Interviewer: The target is Biotin/lipoyl attachment, possibly a single domain of it: MDIKAKMPSVIVSIDVAVGATVTKGQTLVVIEAMKMKNNVPAPIDGTVKSIAVAAGDRLKPGALMMVVE

The starting minibinder is: SDEGLGENAPISDEEDKEARQEYITFLVILNGEDPGEALRRIFSRGTIRRFIRYLKHLARSSSYSREEKRWFREQIRFSREQLRQ

Here is the predicted structure of the unmutated complex.
């Protein structure tokens, strides 16, 4: 499952690593959007397969952040 | 007396923050569901008007790129369309 930016965002922190096991609702990344920080939760239980972003990156809507399977 | 209090009404800093938080939370947790149906189901028409008001503030800000402002304007148009349903 691809975790994509749904709004213009800046990556504040990445709270997981590739290979980590995550549970639904677990924070994957913290973003700043509309001048407010928000946690992006895992939509499913799974394993982090890849991370496409780094802290400080500015993303457009639709940009891939990571893949969880 | 309440005319003009919709999407063009003045907002307080606290109302602005609350509405932005609600909108961001909605988008962040939205998962595979049709966004229009979800927006109408979760929020009152008054709350949707507040979202439009806040998106207008963002679209006028010098802090955002041309492309980000375009996205804000698209969200405004999308939200107005939901009020017509």
């Amino acid at each position: 499952m691809d975790i994509k930016a749904k709004m213009p965002s800046v990556i504040v922190s990445i709270d997981v690593a590739v290979g980590a096991t995550v549970t639904k609702g677990q924070t994957l990344v913290v973003i700043e959007a509309m001048k407010m920080k928000n946690n992006v939760p895992a939509p499913i239980d799974g394993t982090v397969k890849s991370i496409a972003v780094a802290a400080g990156d500015r993303l457009k809507p639709g940009a891939l952040m990571m893949v969880v399977e | 007396s309440d005319e003009g209090l919709g999407e063009n009404a003045p907002i307080s800093d606290e109302e602005d923050k609350e509405a932005r938080q609600e909108y961001i939370t909605f988008l962040v947790i939205l998962n595979g569901e049709d966004p229009g149906e979800a927006l109408r189901r979760i929020f009152s028409r008054g709350t949707i008007r507040r979202f439009i008001r806040y998106l207008k503030h963002l679209a006028r800000s010098s802090s955002y790129s041309r492309e980000e402002k375009r996205w804000f304007r698209e969200q405004i148009r999308f939200s107005r369309e939901q009020l017509r349903q």

Designer: Every effect described here rests on a computed assessment of a predicted interface, so neither structures nor outcomes are measured.

Interviewer: What does L27->E do in the binder's helix 2?

Designer: It ranks lower than the start, which remains our reference, the best design so far. Leucine rests against target M7, whereas the glutamate variant cannot be placed reliably on the target. A charge probably suits that nonpolar contact poorly.

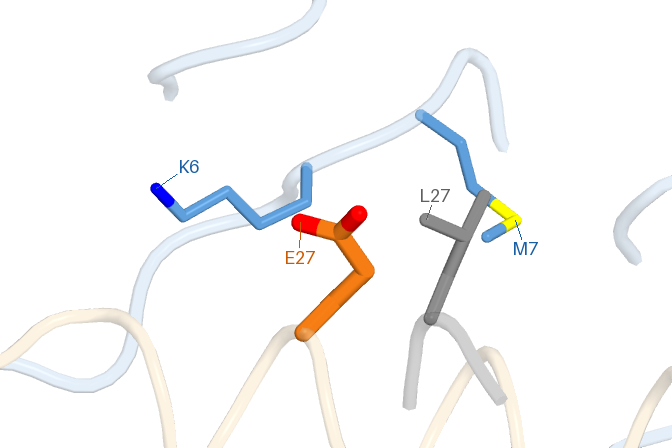
Binder edit L27->E beside target K6 and M7, with the old side chain gray, the new one orange and target residues blue. Only one of the repeated predictions is pictured each time, with dashes for its possible hydrogen bonds; the text follows the consensus of the predictions, so the two can differ.

Interviewer: And I24->V, in the same helix?

Designer: The ranking hardly moves, so the reference stays. The smaller valine gives up target A33 and M36 but keeps M7, M34 and N38, which apparently suffices.

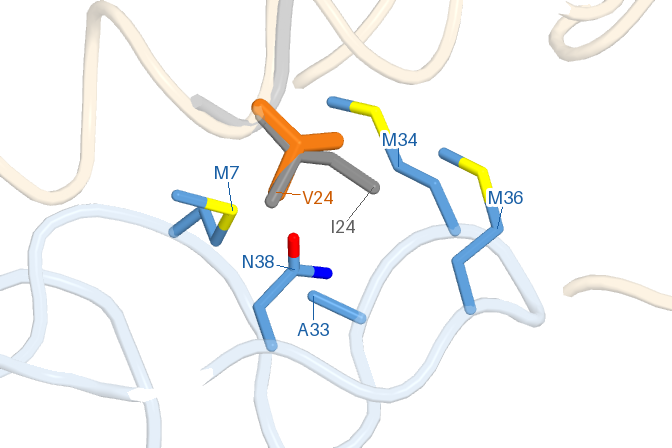
Binder edit I24->V with target M7, A33, M34, M36 and N38.

Interviewer: What about Q21->I, a turn earlier?

Designer: It ranks about the same and is not kept. Isoleucine still meets target M36 but cannot make glutamine's hydrogen bond to target N38, suggesting that bond adds little.

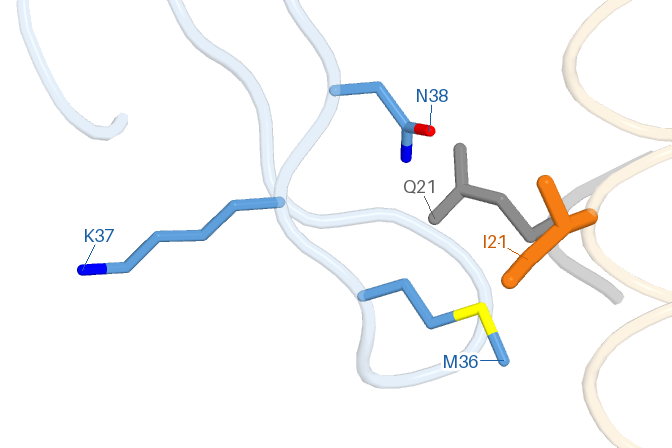
Binder edit Q21->I with target M36, K37 and N38.

Interviewer: How does L30->I/Y64->F/E68->I fare, in two loops and helix 5?

Designer: It ranks level with the reference, which stands. Binder I30 preserves a backbone hydrogen bond to target K6, and F64 still lies against target K35. Binder I68 keeps target P8 but loses the salt bridge to R58, at no evident net cost.

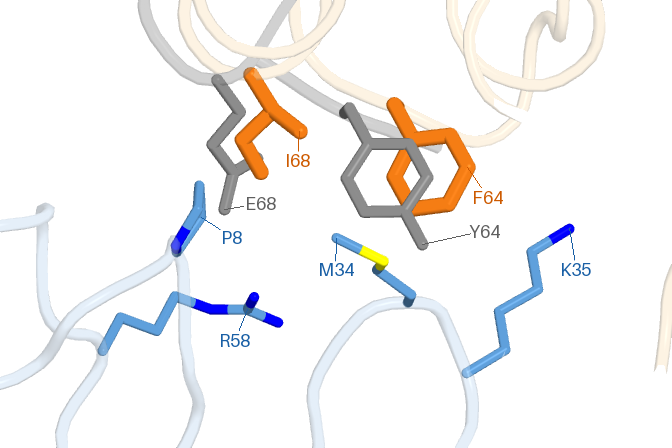
Binder edits E68->I/Y64->F with target P8, M34, K35 and R58.

Interviewer: What happens with I29->N/S63->D, in helix 2 and the loop before helix 5?

Designer: This is expected to be a far stronger binder and becomes the reference. At binder position 63, a hydrogen bond to target K35 turns into a salt bridge, while position 29 goes from grazing target K6 to grazing P41. Charge pairing is a plausible cause, but the trial does not separate the edits.

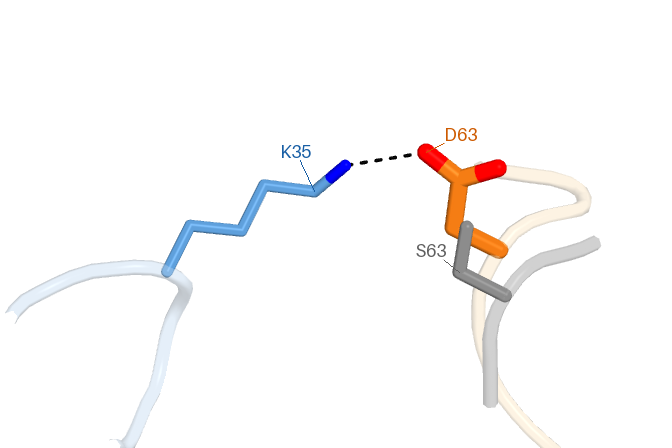
Binder edit S63->D with target K35.

Interviewer: And L30->D, in the loop after helix 2?

Designer: It is predicted to boost binding and is carried forward. The backbone hydrogen bond to target K6 gives way to only a faint contact. Aspartate may be attracted to that lysine's charge, though the contacts alone do not explain the gain.

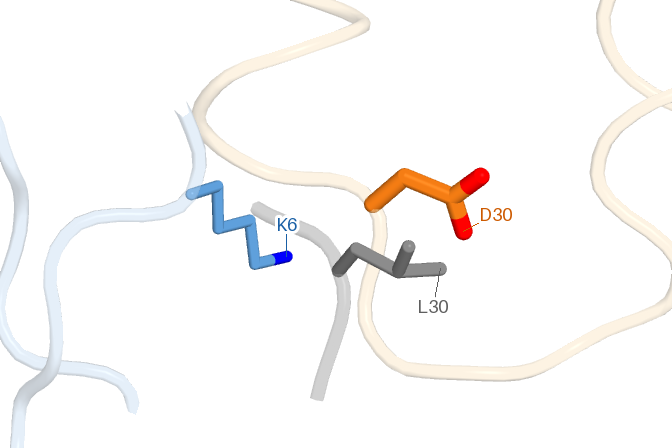
Binder edit L30->D with target K6.

Interviewer: What does L55->F do in helix 4?

Designer: It ranks far worse and is dropped. Leucine only brushes target M34, while phenylalanine presses against it. Binder R20 and I24 gain contacts, but V28 loses target M7, N38 and V40, so the ring may shift how the binder sits.

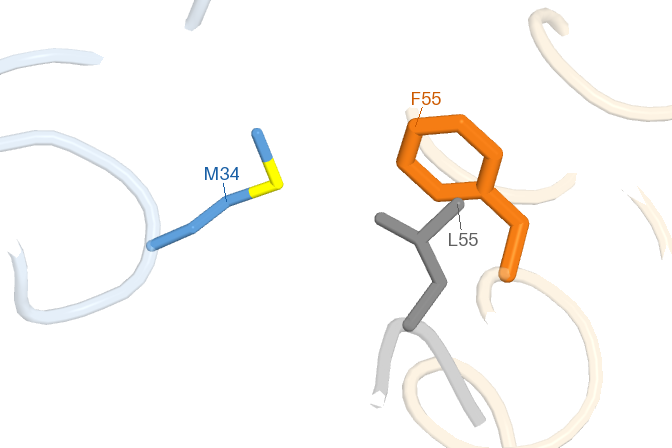
Binder edit L55->F with target M34.

Interviewer: And L55->H instead?

Designer: That also ranks far lower, so leucine stays. Histidine scarcely reaches target M34. Binder R20, I24 and L27 gain contacts, while V28 loses target M7 and N38, and binder F51 loses target M34. Both rings probably fit this position less well than leucine.

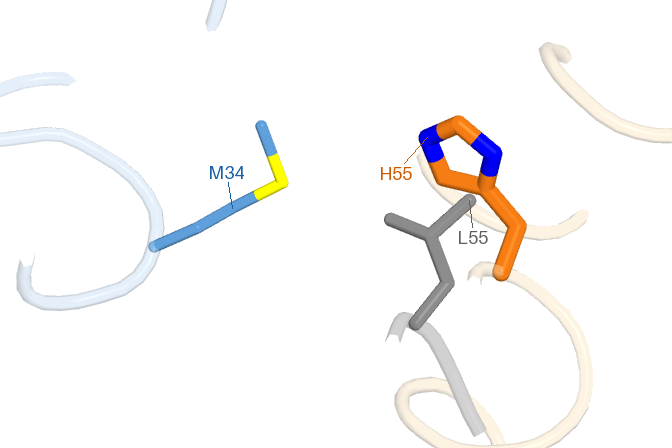
Binder edit L55->H with target M34.

Interviewer: Back in helix 2, what about K17->L?

Designer: It is predicted to diminish binding sharply and is set aside. Lysine lies against target M36, and with leucine no dependable binding arrangement emerges. Leucine could also pack against methionine, so lysine's charge or reach may be what matters.

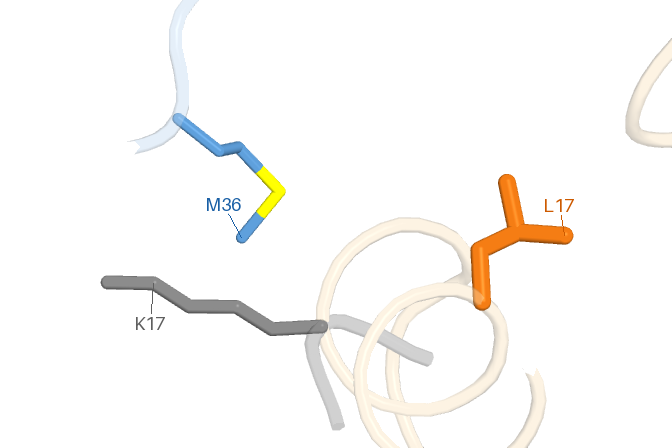
Binder edit K17->L, overlaid on the reference's pose, with target M36.

Interviewer: How does W71->F do in helix 5?

Designer: It is expected to be a much weaker binder, so tryptophan stays. The large ring spans target M7, P8, M34 and P61, whereas phenylalanine reaches only M7 and P8. Binder D63 also loses its salt bridge, and V28 some packing. This nonpolar patch seems to need tryptophan's breadth.

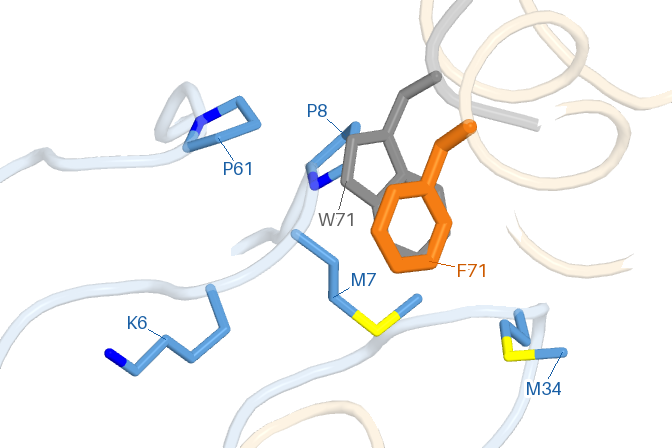
Binder edit W71->F with target K6, M7, P8, M34 and P61.

Interviewer: What of D30->A/L58->F/F72->W, across a loop and helices 4 and 5?

Designer: It ranks worse, leaving the reference unchanged. Binder position 30 still skims target K6 but has no charge, position 58 loses its hold on target M34, and position 72 keeps touching that methionine. Helix 2 contacts also rearrange. Either lost charge or added bulk could be responsible.

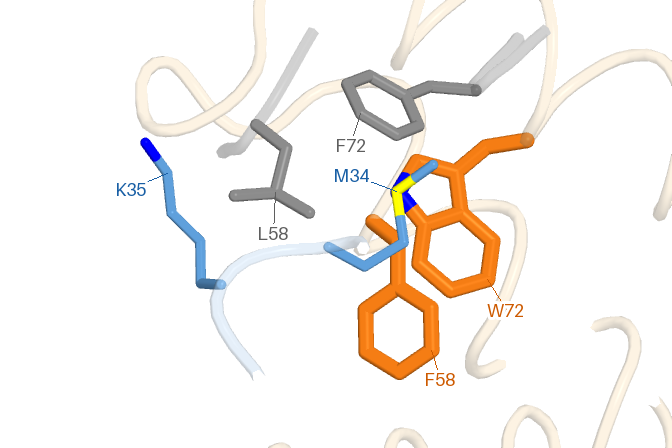
Binder edits F72->W/L58->F with target M34 and K35.

Interviewer: And Y54->M, in helix 4?

Designer: It ranks higher and becomes the reference. Tyrosine packs against target M34 and hydrogen-bonds to its backbone. Methionine hardly reaches it, and binder R20 takes over both roles. That R20 bond also appears in lower-ranking variants, however, so it cannot explain the gain alone.

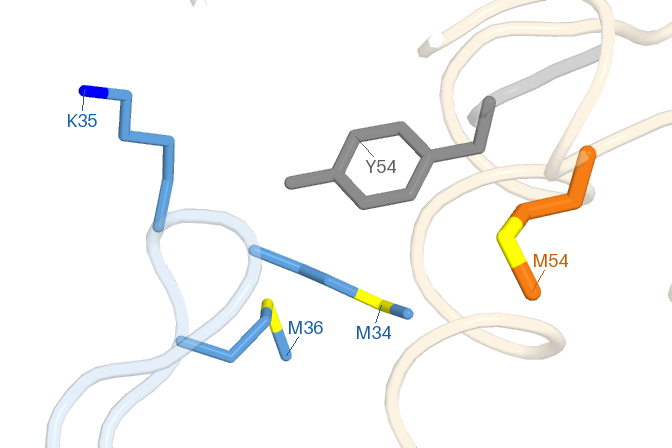
Binder edit Y54->M with target M34, K35 and M36.

Interviewer: What does D16->E do in helix 2?

Designer: Predicted binding is essentially unchanged, and the edit is not kept. Neither acid makes a lasting target contact. A salt bridge appears between binder D30 and target K6 without lifting the rank.

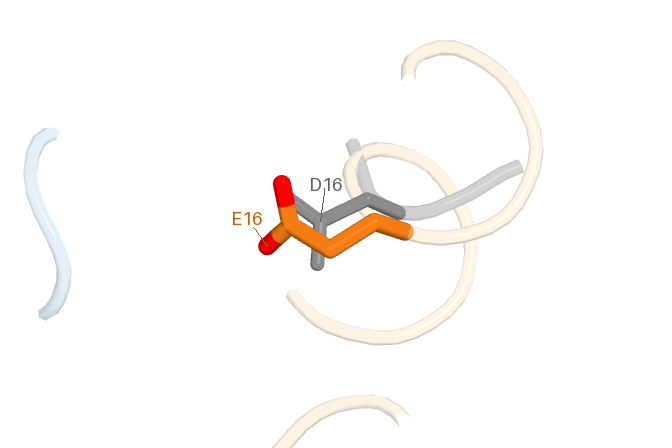
Binder edit D16->E, with no target residue near enough to draw.

Interviewer: How about K17->R/V28->L/D30->L, in helix 2 and the following loop?

Designer: Together they are predicted to boost binding, and all are carried forward. Binder position 28 moves from target P41 to M7, I31 and N38, where the longer leucine may fit more snugly. Binder L30 trades contact with target P43 for the backbone hydrogen bond to K6, while R17 stays positive but only grazes target M36. Binder N31 and E68 pick up target P43 and P8, respectively. No single edit can take the credit.

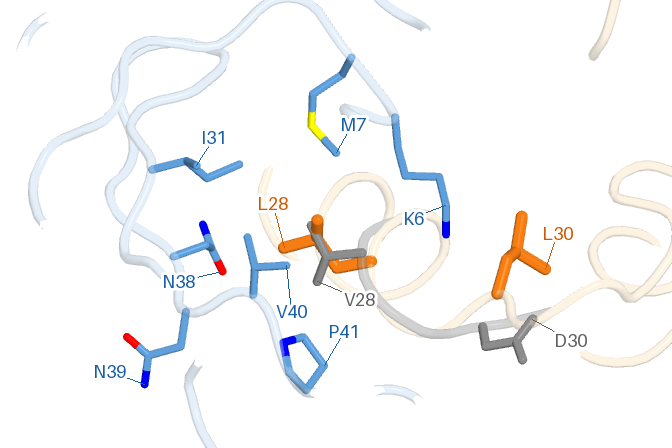
Binder edits V28->L/D30->L with target K6, M7, I31 and N38 through P41.

Interviewer: What happens with L28->Y/W71->M?

Designer: It ranks far lower, and the reference holds. Binder Y28 keeps target I31 but leaves M7 and N38 for V40, P41 and K6, hydrogen-bonding to the K6 backbone. Binder M71 loses target M7 and M34, and binder Q21 and I24 lose target M36. Poorer coverage of the methionines is a likely cause, though either edit could drive it.

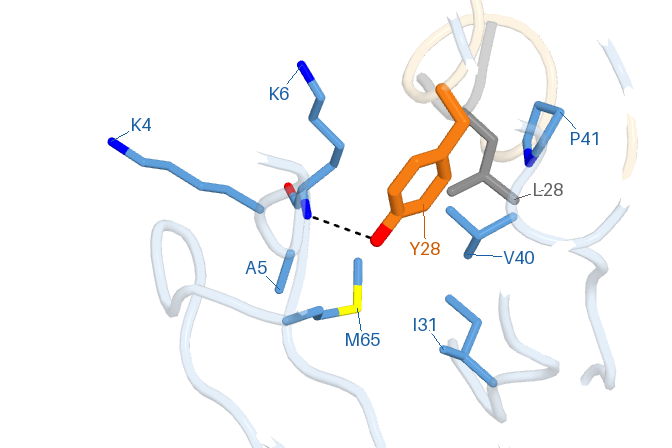
Binder edit L28->Y with target residues including K6, I31, V40 and P41.

Interviewer: And E68->D, in helix 5?

Designer: It ranks about level, so glutamate stays. Aspartate keeps target P8 and adds a salt bridge to R58, while binder N31 loses target P43. As with the earlier variant carrying I68, that bridge seems to make little difference.

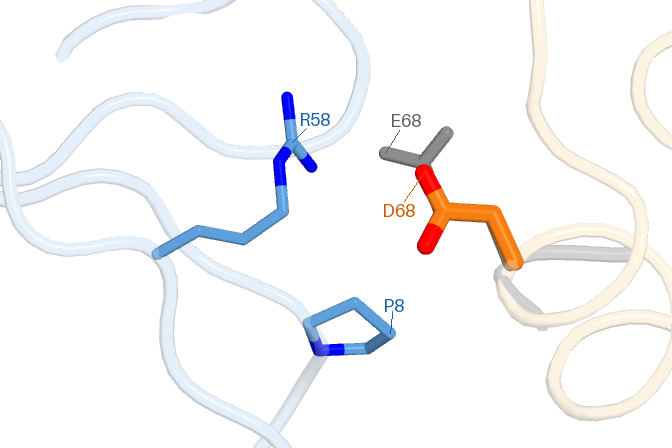
Binder edit E68->D with target P8 and R58.

Interviewer: What about Q21->L, in helix 2?

Designer: It is expected to bind about as well and is not adopted. Leucine retains target M36 but loses the hydrogen bond to target N38, which binder L28 also stops touching. Like isoleucine here, it suggests the bond is dispensable.

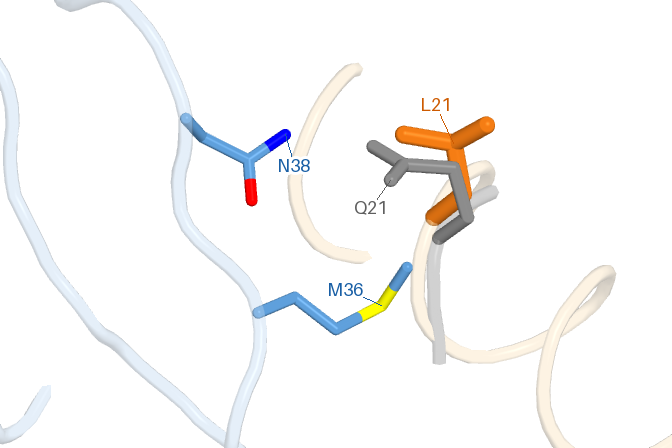
Binder edit Q21->L with target M36 and N38.

Interviewer: Which design ranks best overall?

Designer: The one carrying K17->R/V28->L/I29->N/Y54->M/S63->D, with position 30 back at leucine. It is expected to be a far stronger binder than the start, and its interface is predicted with confidence.

Its sequence is: SDEGLGENAPISDEEDREARQEYITFLLNLNGEDPGEALRRIFSRGTIRRFIRMLKHLARSSDYSREEKRWFREQIRFSREQLRQ

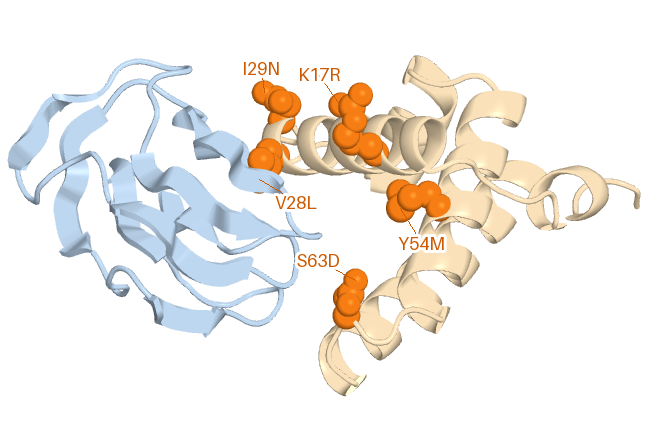
The final complex, with the target pale blue, the binder pale orange and side chains that differ from the start as orange spheres.

Interviewer: What does this target want from a binder?

Designer: The predictions favor nonpolar coverage of target M7, M34 and M36. Binder I24 and W71 span that surface, with L27 and L28 on target M7, and L58 and F72 on target M34. Tryptophan is preferred at binder position 71, while 24 tolerates valine.

Around that core, the best design uses binder R20 to bond to the target's M34 backbone, and has aspartate at 63 beside target K35, finally modelled with a backbone hydrogen bond. Binder position 17 seems to suit a long, positive side chain, and 54 favors methionine over tyrosine. Aspartate outranks leucine at 30 as a single edit, although the best combination has leucine. Positions 16, 21 and 68 tolerate the replacements tried.

In the binder, the predictions argue against glutamate at 27, leucine at 17, rings at 55 and smaller side chains at 71. An added hydrogen bond or salt bridge does not reliably raise the rank, so preserving the fit over the target's methionines comes first.